# Designing a minibinder for a Streptomyces single-stranded DNA-binding protein

The binder covers a surface of the Streptomyces single-stranded DNA-binding protein built mostly of β-strands, where exposed aromatic rings sit among arginines and polar side chains. The 84-residue minibinder meets it with its third and fourth strands, a loop and a helix. All structures and binding effects here come from computation, and none has been measured in a laboratory.

Target sequence: MNETMICAVGNVATQPVYRELATGASVRFRLAATARYLDREKNEWTDGHTNFFTVWANRQLATNASGSINVGDPVVVHGRLKVRSEGREGQPAWTSADIDAVAIGHDLARGTSAFRRTQRPENTVEGSSAQPEPAWEAPPGESADRPEAVAVT

Starting binder: HPLSEAVLEIELSDANGDFLRISVYSRDDGEYFVVRIRLSRARRRGNSRAIEEAAYEFEDMSLDEAKAFAEFVRRQLERFLRRQ

A model of the two together, with the target as the first chain:
């Protein structure tokens, strides 16, 4: 109910680490988000504070993120924020911030990206070049009759 | 769990006293690593000066991941400290 949703824009700071869990695929990476602002006295863009996050993704997002993003990539992450702090006397509290990601994308203000829609492994092509209309839709009562494509190597 | 001595430490500073310290520590059994990042910088507030500090911690890394992350952070933030 009272979840904190954020949108963080930055660069991937570590290569995504992929794991298969009992609940499905999982991926983790770190994100560095540096604020930029216009210095009005110099009329030039200036770096401000950097926030660091640990980003988690699950299931299909984890698989797609693991196959799509690399260290250094400019990305946008939307998800649920959790912040933890631990302190010891005489030292600043140590902070960590986690994002449970709902969506991850390349930041197109910083480059291009080639999109490919998620597809089922046994997609069939009738004729030379037809692609199925939406791969996400399947009638519940009739899907058993589709043959699986056979790969020959 | 208590941290061991740092296995890697990077410190950058400038003439204003601003600094960045990145430290890599092993956990108890040497199987996992922790990265700590400290930032300190002077901020101007009207005619006075204040110190802004931040401290971040990242756990559960391999040594290779921790070193790569520390190097990434150094590159990301060193431009801030070297600007004149």
């Amino acid at each position: 109910m009272n979840e904190t949703m954020i949108c963080a824009v930055g660069n991937v700071a570590t290569q995504p680490v992929y794991r298969e869990l009992a609940t499905g695929a999982s991926v983790r990476f770190r994100l560095a988000a540096t604020a930029r602002y216009l210095d009005r006295e110099k009329n030039e863009w200036t770096d401000g504070h950097t926030n660091f996050f640990t980003v988690w993704a699950n299931r299909q997002l984890a698989t797609n993120a693991s196959g799509s993003i690399n260290v250094g990539d400019p990305v946008v992450v939307h998800g649920r924020l959790k912040v933890r702090s631990e302190g010891r006397e005489g030292q600043p509290a140590w902070t960590s911030a986690d994002i449970d990601a709902v969506a991850i994308g390349h930041d197109l203000a910083r480059g291009t990206s080639a999109f490919r829609r998620t597809q089922r492994p046994e997609n069939t092509v009738e004729g030379s070049s037809a692609q199925p209309e939406p791969a996400w839709e399947a009638p519940p009562g009739e899907s058993a009759d589709r043959p699986e494509a056979v790969a020959v190597t | 769990h208590p941290l061991s001595e740092a296995v890697l430490e990077i410190e950058l500073s400038d003439a204003n006293g601003d600094f960045l310290r990145i430290s890599v520590y092993s956990r108890d059994d040497g199987e996992y690593f922790v990265v700590r990042i400290r930032l300190s910088r002077a901020r101007r507030r009207g005619n006075s000066r204040a110190i802004e500090e931040a401290a971040y911690e990242f756990e559960d890394m391999s040594l290779d991941e921790a070193k790569a992350f520390a190097e990434f952070v150094r590159r990301q933030l060193e431009r801030f400290l070297r600007r004149q």

Each mutant is made from, and compared with, the template, meaning the best design so far. Edits are always in the binder, and target residues are marked as such.

## The fourth strand and its surroundings

What follows from Glu57 to Val, Glu65 to Arg and Phe69 to Ser?

Result: The predicted effect is strongly negative, and no reliable pose emerges. In the template, Glu57 lies against target Trp94, Glu65 forms salt bridges with target Arg28 and Arg30, and Phe69 covers target Ala13, Thr14 and Arg30. Charge reversal and a lost ring are both plausible causes.

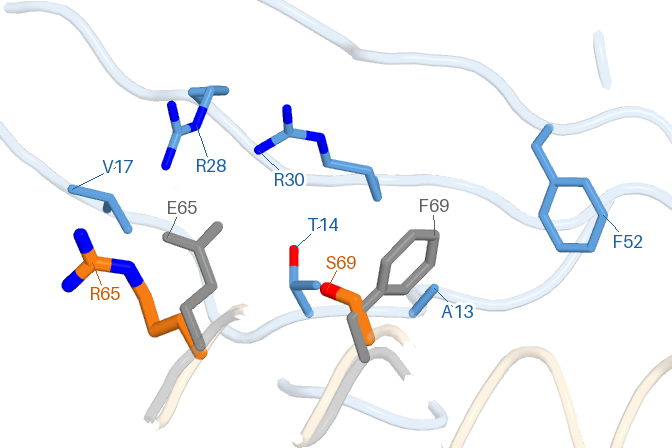
Phe69 to Ser and Glu65 to Arg, overlaid on the earlier pose near target Ala13, Thr14, Arg28 and Arg30, with old side chains gray, new ones orange and target residues blue. The close-ups each come from a single predicted structure, whose polar contacts are dashed; the description keeps to bonds found in a majority of the models.

How does a mutant with Arg36 to Phe, Glu57 to Asp and Phe58 to Met fare?

Result: It is far inferior by the score, with its placement uncertain. Arg36 and Glu57 normally flank target Trp94, while Phe58 rests on target Arg30 and Phe52. Aspartate forms strands poorly, which may contribute.

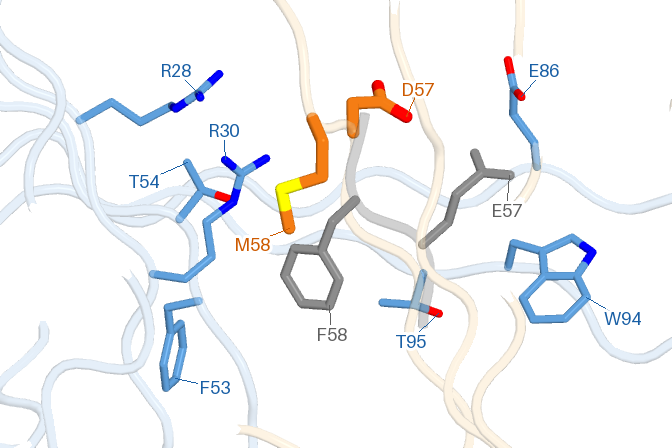
Glu57 to Asp and Phe58 to Met, overlaid on the earlier pose near target Arg30, Glu86 and Trp94.

What about Arg38 to Tyr with Phe58 to Trp?

Result: The pair is predicted to be very damaging and leaves no dependable pose. The larger rings may crowd target Trp94, where Arg38 sits, or target Arg30 and Phe52, where Phe58 sits.

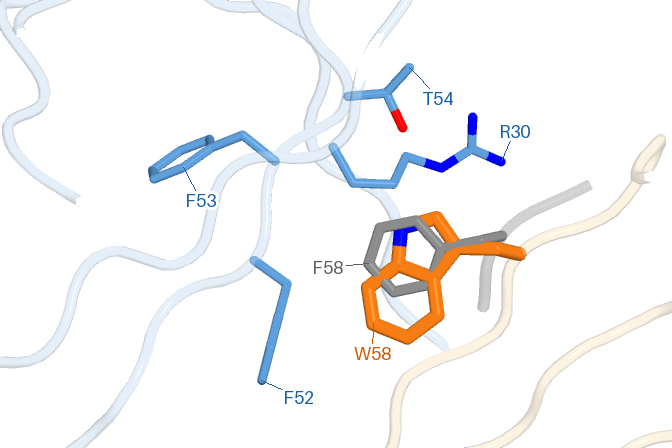
Phe58 to Trp, with target Arg30 and Phe52.

What happens with Glu59 to Asp and Glu65 to Arg?

Result: This mutant is expected to be a weaker binder, and its pose is uncertain. Glu59 bonds to target Arg30 through its backbone, which aspartate could also do. Suspicion falls more on Arg65, a positive charge facing the target's arginines.

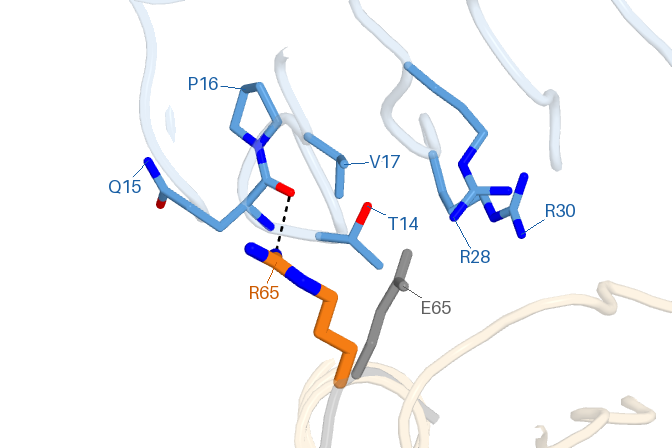
Glu65 to Arg, with target Thr14, Arg28 and Arg30.

How do Arg41 to Gln, Glu57 to Ala and Phe58 to Met compare?

Result: They are predicted to be tolerated, with no real change, and the template stays. Gln41 gives up only a glancing contact. Ala57 leaves target Trp94 but keeps the backbone bond to target Thr95 and adds one to target Ser96. Met58 still covers target Arg30 and Phe52, so it probably does not explain the earlier loss alone.

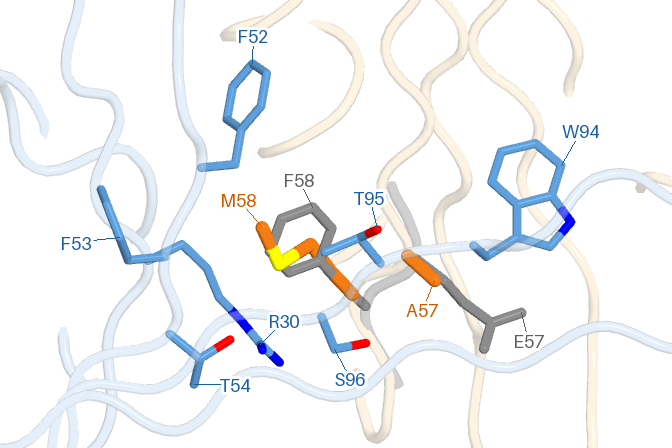
Phe58 to Met and Glu57 to Ala, with target Arg30, Phe52, Thr95 and Ser96.

## The strands and helix around target Phe52

What is the effect of Arg41 to Thr and Val73 to Phe?

Result: They are predicted to be very harmful, with no clear docking position. Arg41 only grazes target Gly48 and His49, whereas Val73 sits against target Phe52, where a ring may not fit.

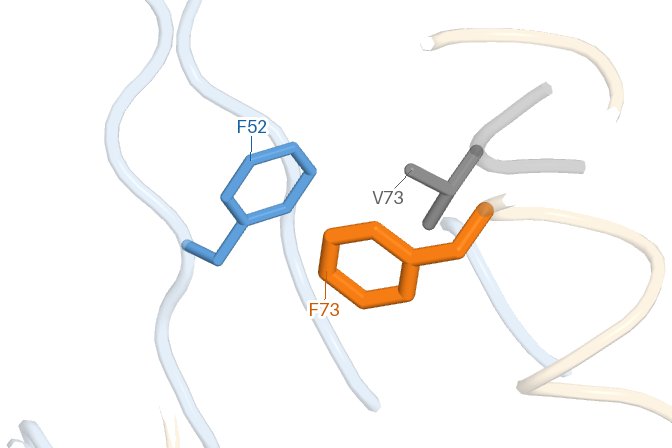
Val73 to Phe, with target Phe52.

How does the design respond to Tyr56 to Leu, Glu57 to Tyr and Glu65 to Lys?

Result: A much weaker binder is expected, and the pose is unresolved. Leucine cannot make Tyr56's hydrogen bonds to target His49 and Thr50, Tyr57 adds bulk by target Trp94, and Lys65 reverses a salt-bridging charge. Any of these could matter.

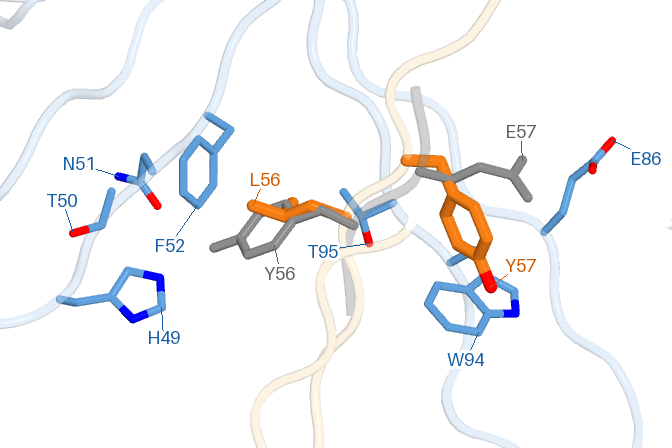
Glu57 to Tyr and Tyr56 to Leu, overlaid on the earlier pose near target His49, Phe52 and Trp94.

What comes of Ala55 to Arg, Tyr56 to Phe and Phe80 to Val?

Result: The mutant is far superior by the score and becomes the template. Arg55 keeps alanine's contacts with target Trp94 and Thr95 and also reaches target Pro92. Phe56 gives up the tyrosine's hydrogen bonds but lies against target Asn51 as well as Phe52. Val80, on the helix, settles against target Asp47, which the ring only skimmed. Closer packing may outweigh the lost bonds, including Glu65's bridge to target Arg30, though no single edit can be credited.

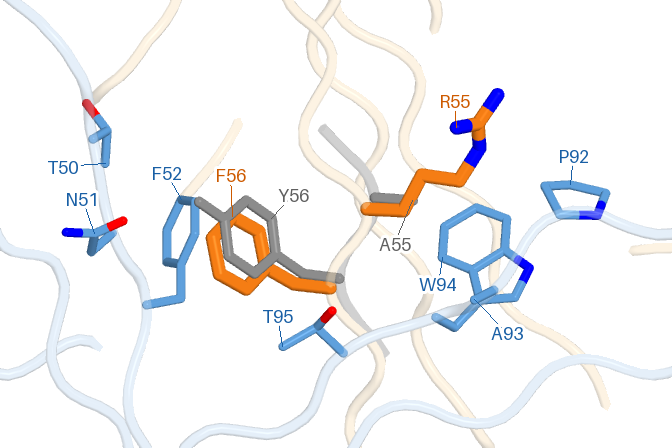
Tyr56 to Phe and Ala55 to Arg, with target Asn51, Phe52, Pro92 and Trp94.

What do Glu57 to Leu and Phe58 to Asp do?

Result: The predicted effect is sharply negative, without a trustworthy pose. Leu57 changes the side chain against target Trp94. Asp58 might seem to suit target Arg30, but it removes the nonpolar cover from target Phe52, a likely cost.

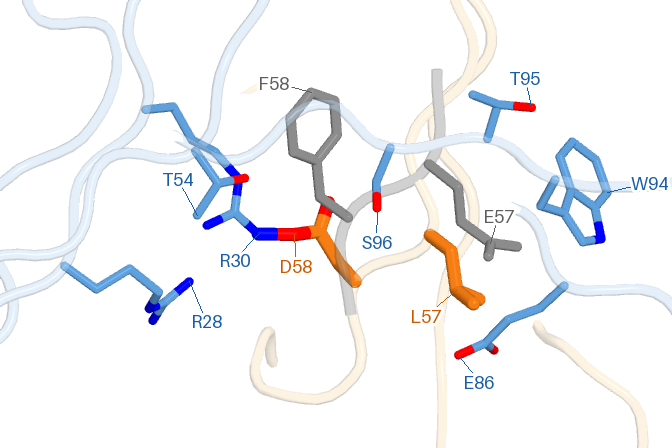
Phe58 to Asp and Glu57 to Leu, with target Arg30, Glu86 and Trp94.

How do Arg55 to Pro, Phe56 to Leu and Phe69 to Tyr perform?

Result: They are predicted to be highly damaging, and placement is uncertain. Proline lacks the backbone NH used in strand pairing, so it may disrupt the link to target Thr95. Leu56 also removes a ring from target Phe52, and Tyr69 adds a hydroxyl near target Ala13 and Thr14.

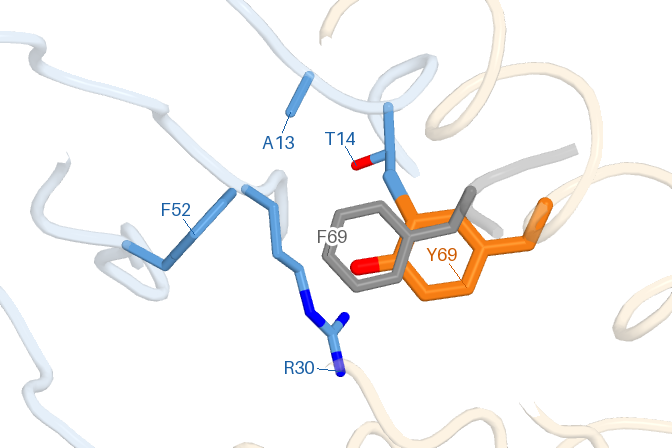
Phe69 to Tyr, with target Ala13, Thr14 and Arg30.

## The edges of the interface

What changes with Glu57 to Gln and Gln76 to Phe?

Result: The pair is predicted to be advantageous and enters the template. Gln57 keeps glutamate's contacts and adds a hydrogen bond to target Glu86, as an amide can donate where a carboxylate cannot. Phe76 turns a faint helix contact into packing on target Asn11 and Ala32. Either or both may account for the gain.

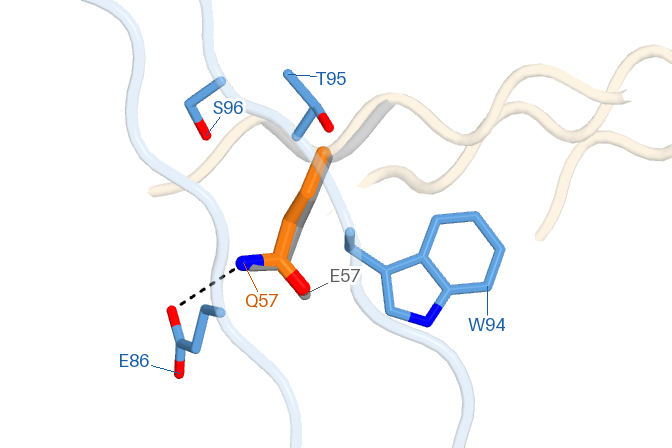
Glu57 to Gln, with target Glu86, Trp94, Thr95 and Ser96.

What about Arg36 to Asn and Arg41 to Asn in the third strand?

Result: This mutant is inferior by the score. Asn36 still meets target Trp94, Asn41 loses only a marginal contact, and Asp60 and Glu65 gain salt bridges to the target's arginines. The contacts do not explain the decline.

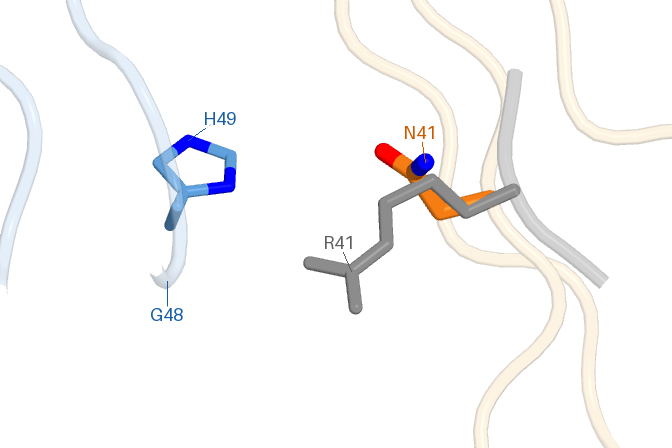
Arg41 to Asn, with target Gly48 and His49.

Where do Glu31 to Ile, Ala54 to Gln and Arg55 to Tyr lead?

Result: The predicted effect is neutral, so the template is unchanged. Gln54 gains a hydrogen bond to the backbone of target Thr50, and Tyr55 keeps arginine's contacts, but Arg38 leaves target Trp94. Position 31 stays clear of the target.

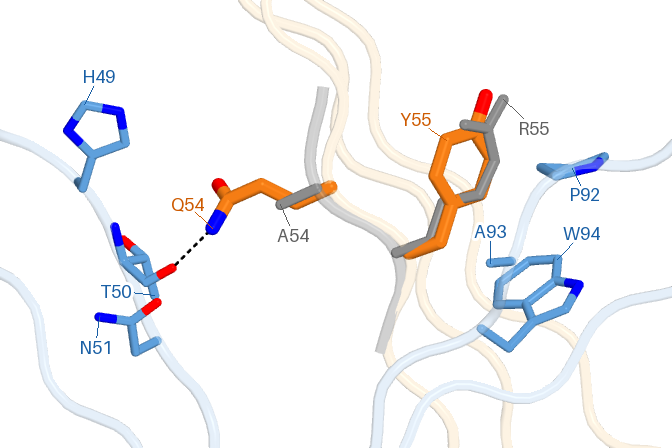
Arg55 to Tyr and Ala54 to Gln, with target Thr50, Pro92 and Trp94.

What follows from Phe58 to Ile, Glu65 to Leu and Phe72 to Val?

Result: The mutant is expected to bind far more weakly, and no convincing pose is found. Ile58 replaces a ring by target Phe52, Leu65 cannot bridge to target Arg28, and Val72 may be too small to cover target Val12, Ala13 and Val71.

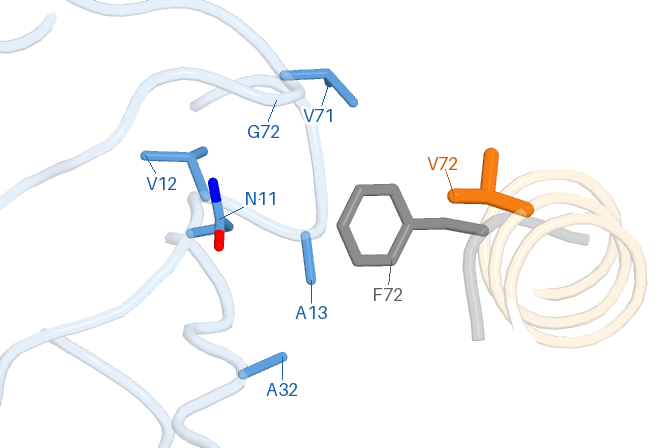
Phe72 to Val, overlaid on the earlier pose near target Val12, Ala13 and Val71.

## The strands facing target Asn51, Phe52 and Trp94

How do Arg38 to Asp, Arg41 to Gln and Phe56 to Ala turn out?

Result: They are predicted to be severely harmful, leaving the pose in doubt. Gln41 appears in an earlier neutral mutant, so likelier causes are the ring lost from target Asn51 and Phe52 or the short acid by target Trp94.

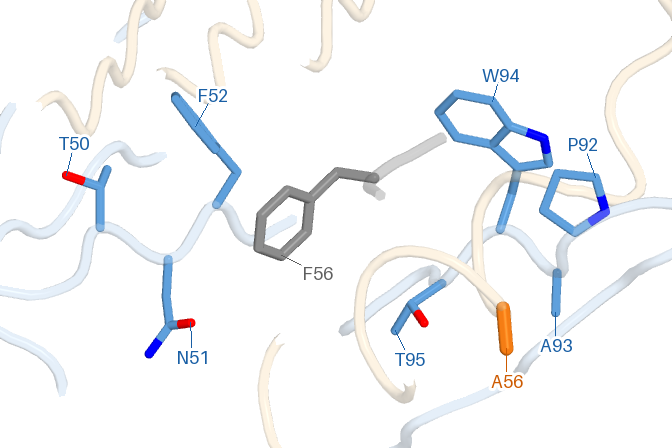
Phe56 to Ala, overlaid on the earlier pose near target Asn51 and Phe52.

What is the effect of Ala54 to Gln, Arg55 to Tyr and Leu81 to Trp?

Result: A stronger binder is expected, and this mutant becomes the template. Gln54 hydrogen-bonds to both target Thr50 and Asn51, while Tyr55 holds target Pro92, Trp94 and Thr95. Arg38 and Leu77 lose their packing on target Trp94 and Phe52, respectively. The same edits at 54 and 55 are neutral alongside Ile31, and neither Ile31 nor Trp81 steadily touches the target, so contacts explain the difference only partly.

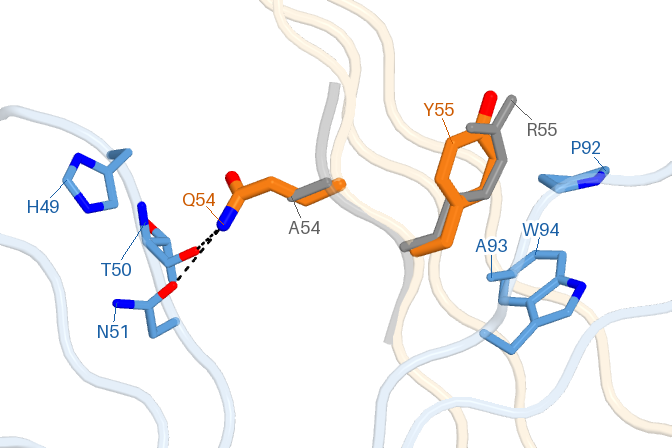
Arg55 to Tyr and Ala54 to Gln, with target Thr50, Asn51, Pro92 and Trp94.

How do Ala42 to Val, Gly46 to Arg and Phe58 to Leu compare?

Result: They are predicted to be harmless but bring no gain, and are not kept. Positions 42 and 46 make no lasting target contact, and Leu58 covers target Arg30 and Phe52 as the ring does.

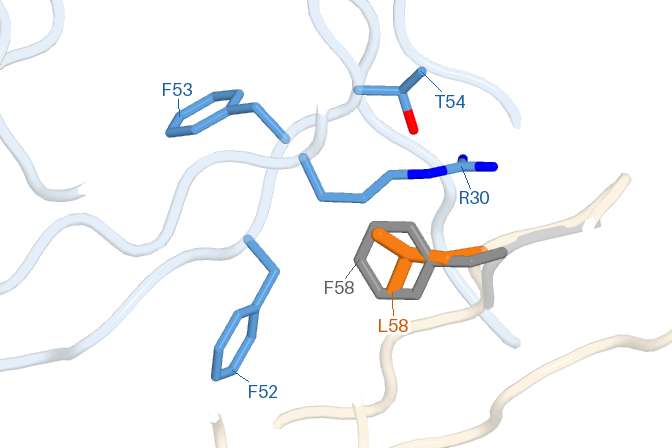
Phe58 to Leu, with target Arg30 and Phe52.

What happens with Arg41 to Leu, Phe56 to Leu and Val80 to Ile?

Result: The predicted effect is negative. Ile80 keeps valine's contacts, but Leu41 leaves target His49, and Leu56 holds target Phe52 without reaching target Asn51. Gln54's hydrogen bonds and Ile37's packing also vanish, suggesting that the ring at 56 may help seat its neighbours.

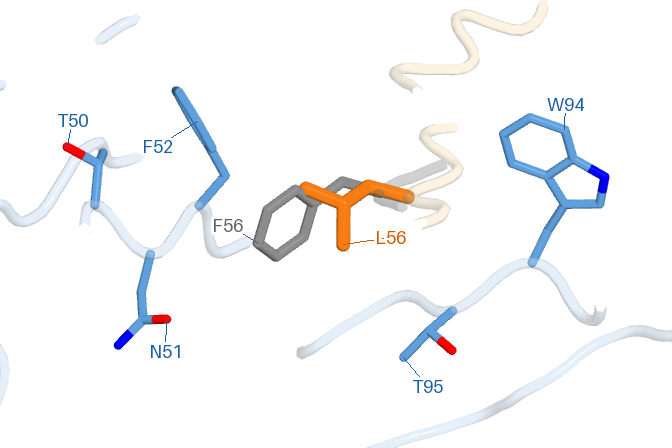
Phe56 to Leu, with target Asn51 and Phe52.

What do Gly46 to Arg and Phe58 to Leu do with Ala42 left in place?

Result: The score is essentially unchanged, and the template stands. Arg46 makes no steady contact, and Leu58 again takes over the ring's packing on target Arg30 and Phe52.

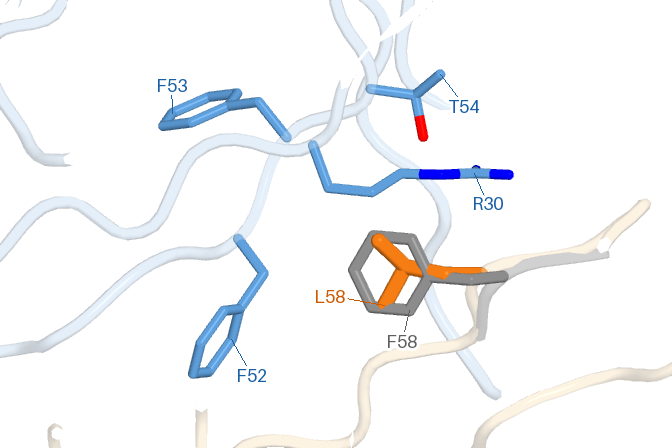
Phe58 to Leu, with target Arg30, Phe52 and Phe53.

## What this target wants

The best design carries Gln54, Tyr55, Phe56, Gln57, Phe76, Val80 and Trp81. It is far superior to the start by the score, and its interface is predicted with confidence.

Final binder: HPLSEAVLEIELSDANGDFLRISVYSRDDGEYFVVRIRLSRARRRGNSRAIEEQYFQFEDMSLDEAKAFAEFVRRFLERVWRRQ

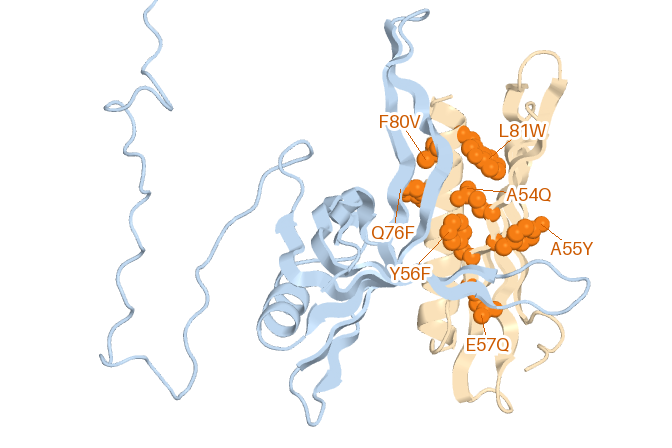
The whole final complex, with the target pale blue, the binder pale orange and side chains that differ from the start as orange spheres.

The predictions favor a fourth strand whose backbone pairs with target Thr95 at binder positions 55 and 57. Along it, they favor glutamine at 54 for target Thr50 and Asn51, a large side chain at 55 over target Pro92 and Trp94, phenylalanine at 56, and glutamine at 57 facing target Glu86. Position 58 accepts phenylalanine, leucine or methionine against target Arg30 and Phe52.

On the helix, they favor an acid at 65 by target Arg28, phenylalanines at 69, 72 and 76, and compact valines at 73 and 80.

Edits to avoid include proline at 55, loss of the ring at 56, aspartate or tryptophan at 58, a positive charge at 65 and extra bulk at 73. Because every mutant combines edits, these preferences for individual positions remain inferences.